Client: The target is a sulfurtransferase from Gammaproteobacteria: MVSDDVLADLCDENGFLIQAEEWSDDIAEAFAAQEGITLTEAHWELLSLLREYFAAFGDSPANRALVNYTKQQLGTGKGNSIYLMGLFPGSPARVGSRIAGLPKPKNCL

The starting nanobody, numbered sequentially along its chain, is: EVQLVESGGGLVQTGDSLRLSCAASGSITHYLSMAWFRQAPGKQRELVARVWFSGNTDYADFAKVRFTISRDTAKQTVYLQMSSLRPEDTAVYYCAVDKYGRLYWGQGTQVTVSS

A model of the two together, with the target as the first chain:
Amino acid sequence: MVSDDVLADLCDENGFLIQAEEWSDDIAEAFAAQEGITLTEAHWELLSLLREYFAAFGDSPANRALVNYTKQQLGTGKGNSIYLMGLFPGSPARVGSRIAGLPKPKNCL
Amino acid sequence: EVQLVESGGGLVQTGDSLRLSCAASGSITHYLSMAWFRQAPGKQRELVARVWFSGNTDYADFAKVRFTISRDTAKQTVYLQMSSLRPEDTAVYYCAVDKYGRLYWGQGTQVTVSS
Repeated sequence: MVSDDVLADLCDENGFLIQAEEWSDDIAEAFAAQEGITLTEAHWELLSLLREYFAAFGDSPANRALVNYTKQQLGTGKGNSIYLMGLFPGSPARVGSRIAGLPKPKNCL
Repeated sequence: EVQLVESGGGLVQTGDSLRLSCAASGSITHYLSMAWFRQAPGKQRELVARVWFSGNTDYADFAKVRFTISRDTAKQTVYLQMSSLRPEDTAVYYCAVDKYGRLYWGQGTQVTVSS
């Protein structure tokens, strides 16, 4: 639905959404498709947690902070690197924050 | 589109308890949070309590001890349990759903607490 050209116009040079108010289901699914991910309910759970984190702390979490926050909020079964990497391969913090329409995490390559 | 209908408001006395309900209709499968706000005459609308999609909760300072937000996801309903009510809690209470940064509001339910 959202084309790659339209998505690129909404993003900065690193592929992150510039205007937070432009975020939607369609934008999230477009980002996910570019990352090779089909969003499931487990993905949406983590995307919402990422946005909750941002609302509370004013920053996107780095990978360690995301693991710890997920452990605190959802338990050790989900709050671990293996689980998060399964949902958002590569860098869960980077990939997850991008799909959630959040700023690039600090110190993330 | 999301429609919200509040209920459970009314006239009560100081010290009473009251439970507000907010039923959502339409699609709310993916949202950021559900919340209660209140607005007393001549004042700005203020957050009372919020429950995030994850289940985590936030409370305004005045609500932390006396009020509890909860939800029933199967019924698409959010509740506000208010106890030890005081005259300063008199306000119109509004339900809100934050869906992807857009707030949807109910029409409000009046709570009046007499001395």

Consultant: Every structure and binding outcome here comes from computation rather than measurement.

Client: What does Tyr31Phe/Tyr100Phe do to the nanobody?

Consultant: It ranks about level with the start, which remains the working design. The start has no reliable pose to compare. Here, Phe100 in CDR3 rests against the target's Trp23, Trp44, Ser48 and Arg51, while Phe31 in CDR1 grazes Ser48. Both swaps remove a hydroxyl and keep the ring, for no net predicted gain.

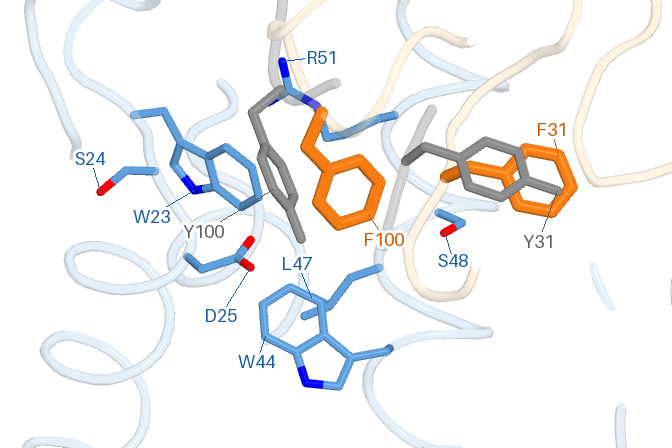
Tyr31Phe/Tyr100Phe near the target's Trp23, Trp44 and Ser48, with old side chains gray, new ones orange and target residues blue. Here and below, any dashes link polar atoms that lie close in one sampled model; the text goes by what most predictions agree on, which may be fewer bonds.

Client: And Tyr31His/Leu32Ile/Tyr100Phe?

Consultant: Predicted affinity holds steady. His31 makes a backbone hydrogen bond to the target's Ser48, Ile32 leans on Arg51, and Phe100 meets Trp23, Trp44, Leu47 and Arg51. An aromatic ring among tryptophans looks reasonable, yet these contacts bring no advantage.

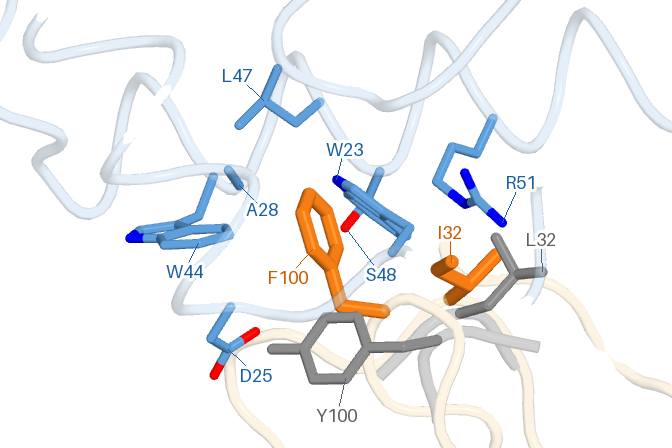
Leu32Ile and Tyr100Phe with the target's Trp23, Trp44, Leu47 and Arg51.

Client: What about His30Lys/Ser54His?

Consultant: That comes out behind in the prediction. It puts a flexible positive charge in CDR1 and a ring in place of a small hydroxyl in CDR2. With no dependable pose, contacts cannot say why it loses.

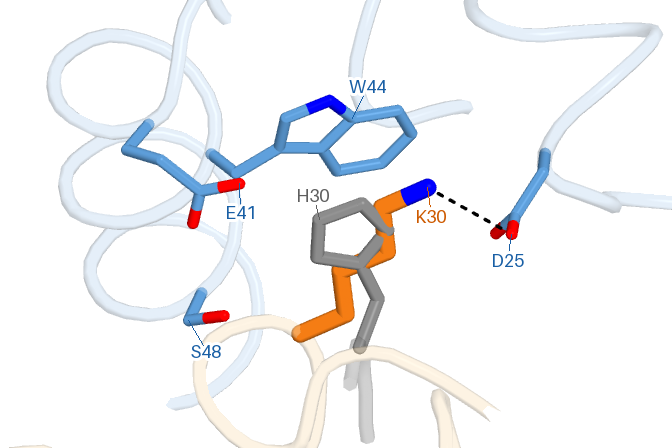
His30Lys with the target's Asp25, Glu41, Trp44 and Ser48.

Client: How does His30Val fare?

Consultant: It ranks lower. A polar ring becomes a small, branched hydrophobic group, and the nanobody's placement stays uncertain.

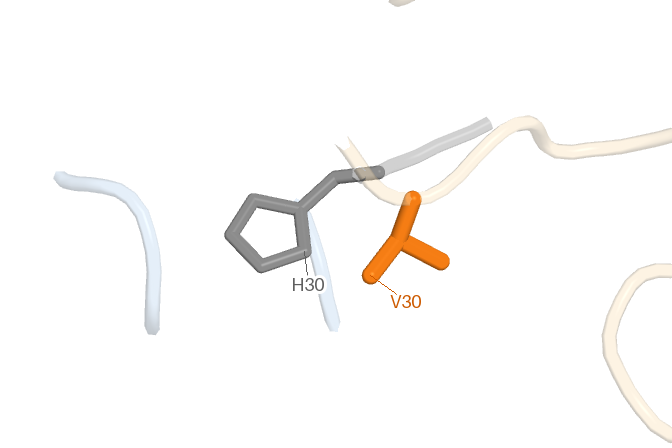
His30Val, with the old binder overlaid on the new pose and no target residue close enough to draw.

Client: What happens with Trp52Val in CDR2?

Consultant: Predicted affinity falls. Valine offers much less packing surface than tryptophan, which may matter, though no trustworthy pose confirms it.

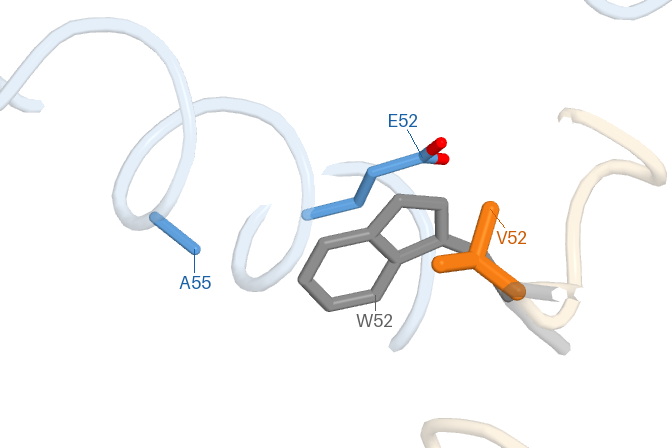
Trp52Val beside the target's Glu52 and Ala55.

Client: And Tyr31Met?

Consultant: The ranking hardly moves. Trading the ring for a flexible chain leaves the pose unresolved, and suggests the start gains little from this tyrosine.

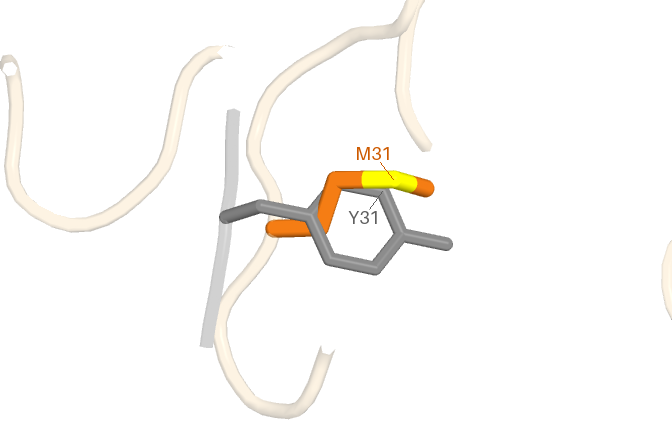
Tyr31Met, with no target residue near enough to draw.

Client: How about Leu32Ile/Ser54Asn/Asn56Asp?

Consultant: The combination is predicted to weaken binding. It shifts a branch point in CDR1 and adds bulk and negative charge to CDR2. There are no reliable contacts to apportion the loss.

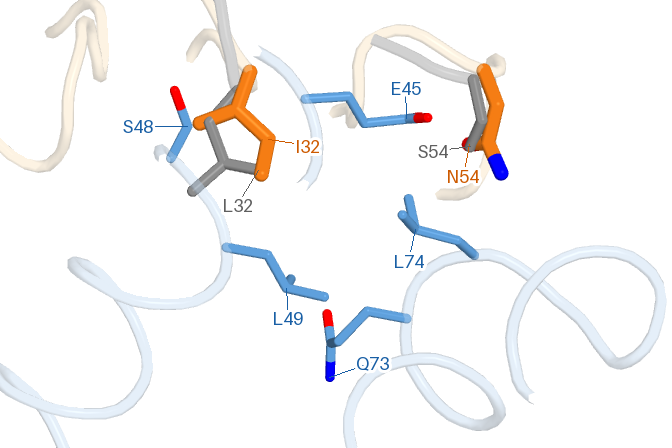
Leu32Ile and Ser54Asn near the target's Ser48, Leu49 and Gln73, with the old binder overlaid on the new pose.

Client: What does Tyr31Phe/Leu32Pro give?

Consultant: A lower rank, again without a settled pose. Proline restricts the backbone and removes its amide hydrogen, so it might distort CDR1, but it is not tested alone.

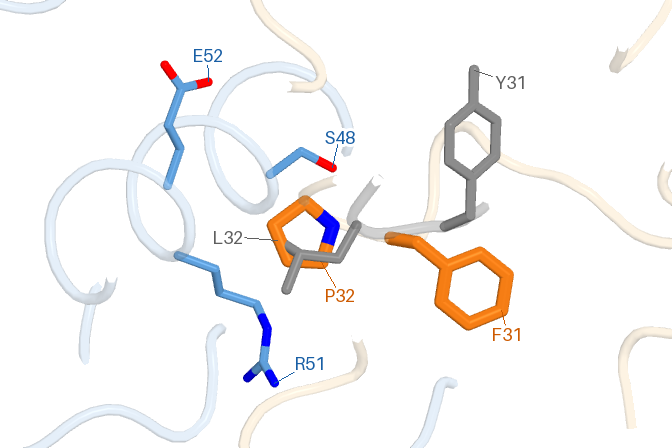
Tyr31Phe/Leu32Pro near the target's Ser48, Arg51 and Glu52.

Client: And Tyr31Gly/Phe53Leu/Tyr100Trp?

Consultant: This candidate comes out behind in the prediction. CDR1 and CDR2 each lose a ring while CDR3 gains a larger one. The docking is too uncertain to explain the result.

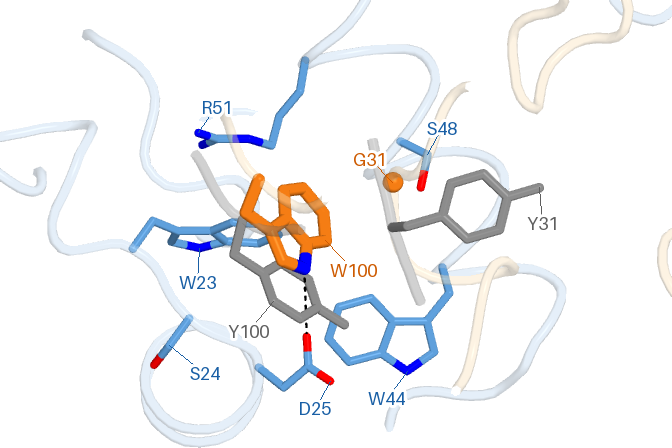
Tyr31Gly and Tyr100Trp with the target's Trp23, Asp25, Trp44 and Ser48.

Client: What about Tyr100Ile?

Consultant: Predicted binding is about unchanged. Isoleucine drops the ring but is still bulky, and no clear pose emerges.

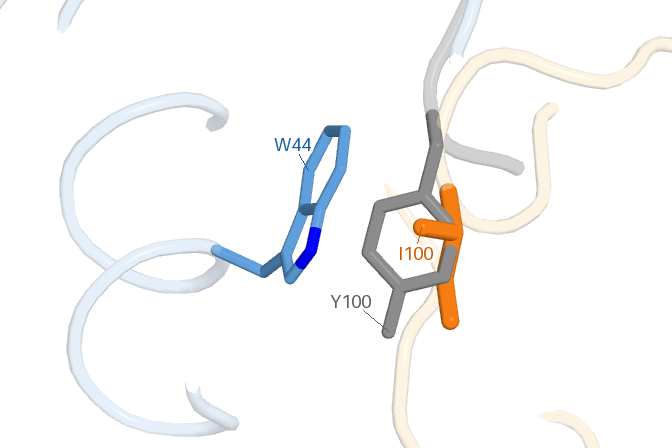
Tyr100Ile near the target's Trp44, with the old binder overlaid on the new pose.

Client: And together, as Tyr31Met/Tyr100Ile?

Consultant: The pair ranks alongside the start, as each swap does separately. These two aliphatic replacements still leave the placement in doubt.

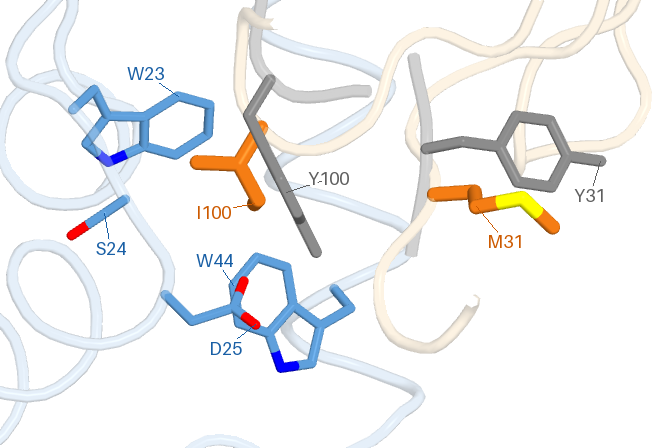
Tyr31Met/Tyr100Ile with the target's Trp23, Ser24, Asp25 and Trp44.

Client: How does His30Ser/Trp52Arg/Asn56Lys do?

Consultant: Predicted affinity drops. Two positive charges might seem suited to an acidic target, but they arrive with the loss of two rings, and no credible pose separates the effects. The start is still the working design.

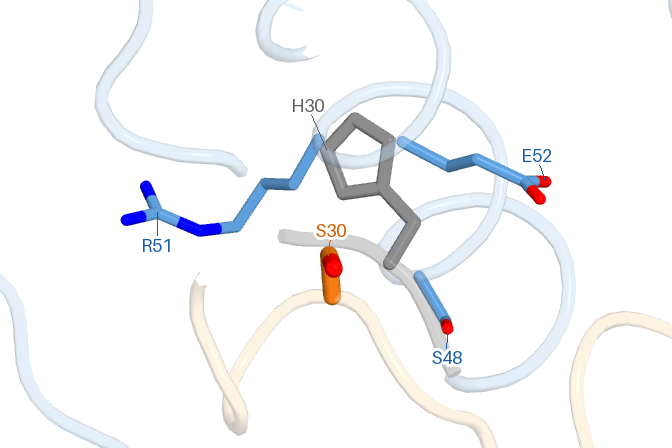
His30Ser near the target's Ser48, Arg51 and Glu52, with the old binder overlaid on the new pose.

Client: What about Tyr100Gly?

Consultant: It comes out far ahead in the prediction and becomes the working design. The nanobody now has a well-defined pose, although Gly100 only brushes the target's Trp23, Ser24 and Asp25. Since phenylalanine and isoleucine bring no gain here, I infer that shedding the side chain, or freeing the backbone, lets the other loops seat properly.

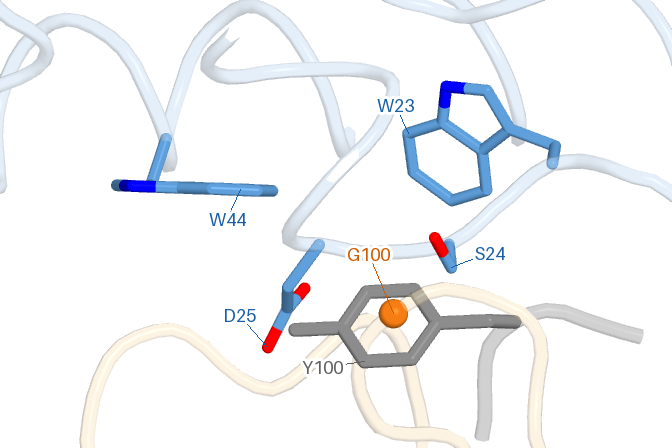
Tyr100Gly beside the target's Trp23, Ser24, Asp25 and Trp44.

Client: On that background, what does His30Val/Ser33Tyr/Phe53Ile do?

Consultant: It is predicted to strengthen binding, and all three swaps carry forward. His30 hydrogen-bonds to the target's Glu41 and lies against Trp44; Val30 packs against both and makes a backbone hydrogen bond to Ser48. Where Phe53 meets the target's Glu45, Ile53 nestles against Ser48, Leu49 and Glu52, plausibly a better home for a hydrophobic group. Neither Ser33 nor Tyr33 keeps a lasting contact.

Client: Does the rest of the interface move?

Consultant: It appears to shift along the target's helix. The binder's Leu32 gives up Trp23 and its backbone bond to Ser48 but reaches Glu52, and the binder's Trp52 leaves Arg51. Its Ser54 gains a backbone bond to Glu52 and contact with Gln73. No single swap earns the credit, and His30Val alone ranks lower on the starting sequence, so context seems to matter.

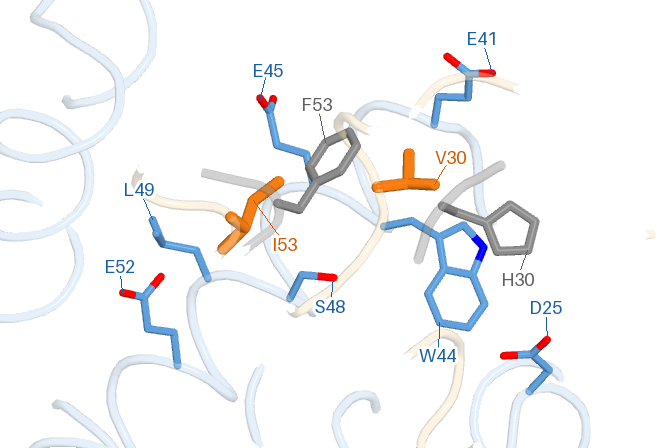
His30Val and Phe53Ile with the target's Glu41, Trp44, Glu45, Ser48, Leu49 and Glu52.

Client: What happens with Ser54Asn?

Consultant: Predicted affinity falls sharply, and the pose becomes unreliable. Ser54 hydrogen-bonds to the target's Glu52 through both backbone and side chain while touching Gln73. Asparagine is also polar, but it is probably too large, or differently angled, for that arrangement.

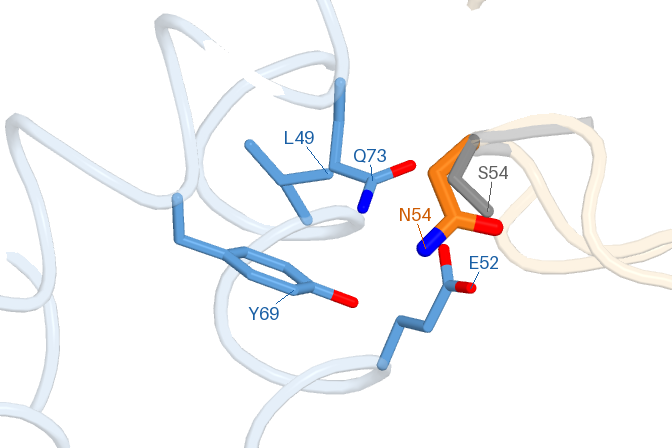
Ser54Asn near the target's Leu49, Glu52, Tyr69 and Gln73, with the variant overlaid on the earlier design's pose.

Client: And Ser27Ala/Leu32Asn/Ile53Gly?

Consultant: It ranks far lower and loses the defined pose. Ser27 only skims the target's Glu41, but Leu32 covers Ser48, Arg51 and Glu52, and Ile53 covers Ser48, Leu49 and Glu52. Stripping away that hydrophobic packing is the likely cost, though the swaps are not separated.

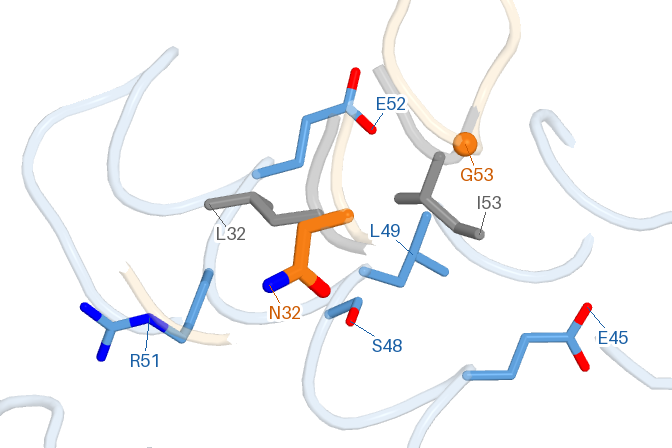
Leu32Asn and Ile53Gly with the target's Ser48, Leu49, Arg51 and Glu52, with the variant overlaid on the earlier design's pose.

Client: How about Gly100Met?

Consultant: That is predicted to weaken binding greatly. Met100 touches more than glycine does, lying against the target's Asp25 and Trp44 and forming a backbone-to-backbone hydrogen bond with Asp25. Meanwhile, Val30 loses its bond to the target's Ser48, and Ile53 lets go of Leu49 and Glu52. The added bulk seems to lever the other loops out of place, so a local gain can cost the whole interface.

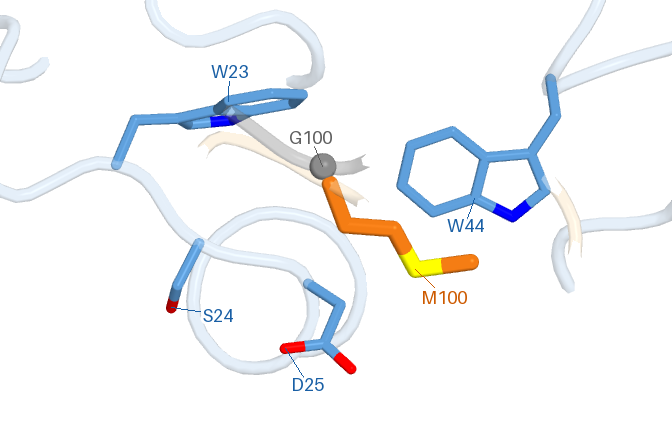
Gly100Met beside the target's Trp23, Ser24, Asp25 and Trp44.

Client: What does Ile53His/Ser54Thr/Asn56Ser do?

Consultant: It comes out far behind in the prediction, with no dependable pose. All three original residues engage the target's Glu52, Ile53 by packing and the others by hydrogen bonds. A polar ring, an extra methyl and a shorter reach could each disturb that cluster. The working design keeps Ile53, Ser54 and Asn56.

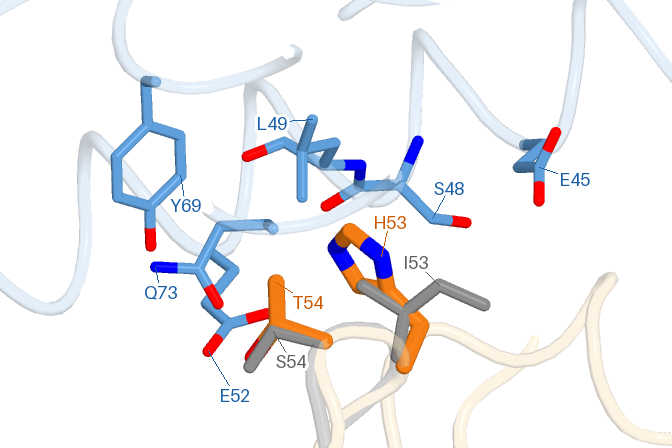
Ile53His and Ser54Thr near the target's Leu49, Glu52 and Gln73, with the variant overlaid on the earlier design's pose.

Client: And Tyr31Phe/Leu103Glu?

Consultant: Predicted affinity rises, and both swaps join the working design. The contacts do not explain why. Phe31 grazes the target's Ser48 just as tyrosine does, position 103 in CDR3 has no persistent contact as either residue, and Val30 even loses its backbone bond to Ser48.

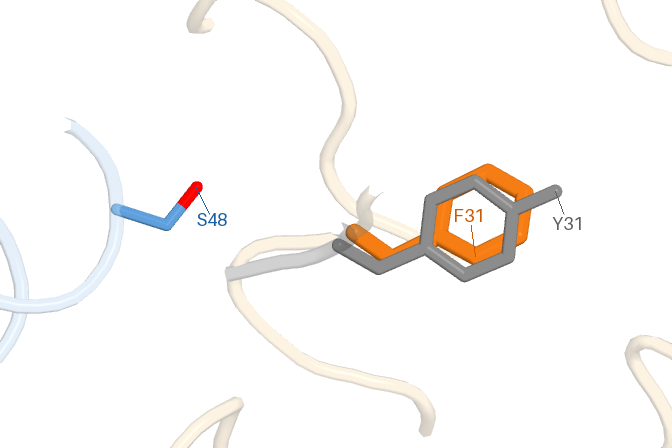
Tyr31Phe beside the target's Ser48.

Client: Which design is best overall?

Consultant: The one carrying His30Val/Tyr31Phe/Ser33Tyr/Phe53Ile/Tyr100Gly/Leu103Glu. It ranks far above the start, and its interface is predicted with confidence.

Its sequence is: EVQLVESGGGLVQTGDSLRLSCAASGSITVFLYMAWFRQAPGKQRELVARVWISGNTDYADFAKVRFTISRDTAKQTVYLQMSSLRPEDTAVYYCAVDKGGREYWGQGTQVTVSS

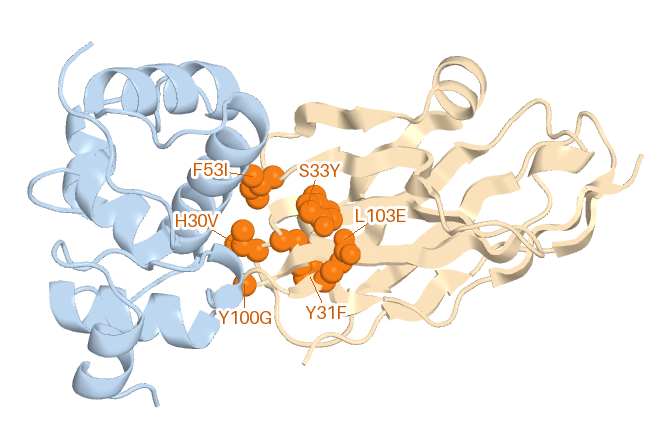
The whole final complex, with the target pale blue, the binder pale orange and side chains that differ from the start shown as orange spheres.

Client: So what does this target want from a binder?

Consultant: The predictions favor covering the helical face from the target's Trp44 to Ala55, centered on Glu52. Aliphatic side chains suit it: the binder's Val30 sits on Trp44, Leu32 on Ser48, Arg51 and Glu52, and Ile53 on Ser48, Leu49 and Glu52. The binder's Trp52 adds a broad ring over the target's Glu52 and Ala55.

Compact polar groups complete the fit. The binder's Ser54 hydrogen-bonds to the target's Glu52, and Asn56 bonds to both Glu52 and Gln73. At the edge, the binder's positively charged Lys99 forms a salt bridge with the target's Asp25, though no swap tests it.

Client: And what should a designer avoid?

Consultant: The clearest lessons come from single swaps: the predictions favor glycine over bulk at binder position 100, serine over asparagine at 54 and, on the starting sequence, tryptophan over valine at 52. Combined swaps also argue against making 32 and 53 polar or tiny. Extra contacts at one position are best avoided when they disturb the modelled fit around the target's Glu52.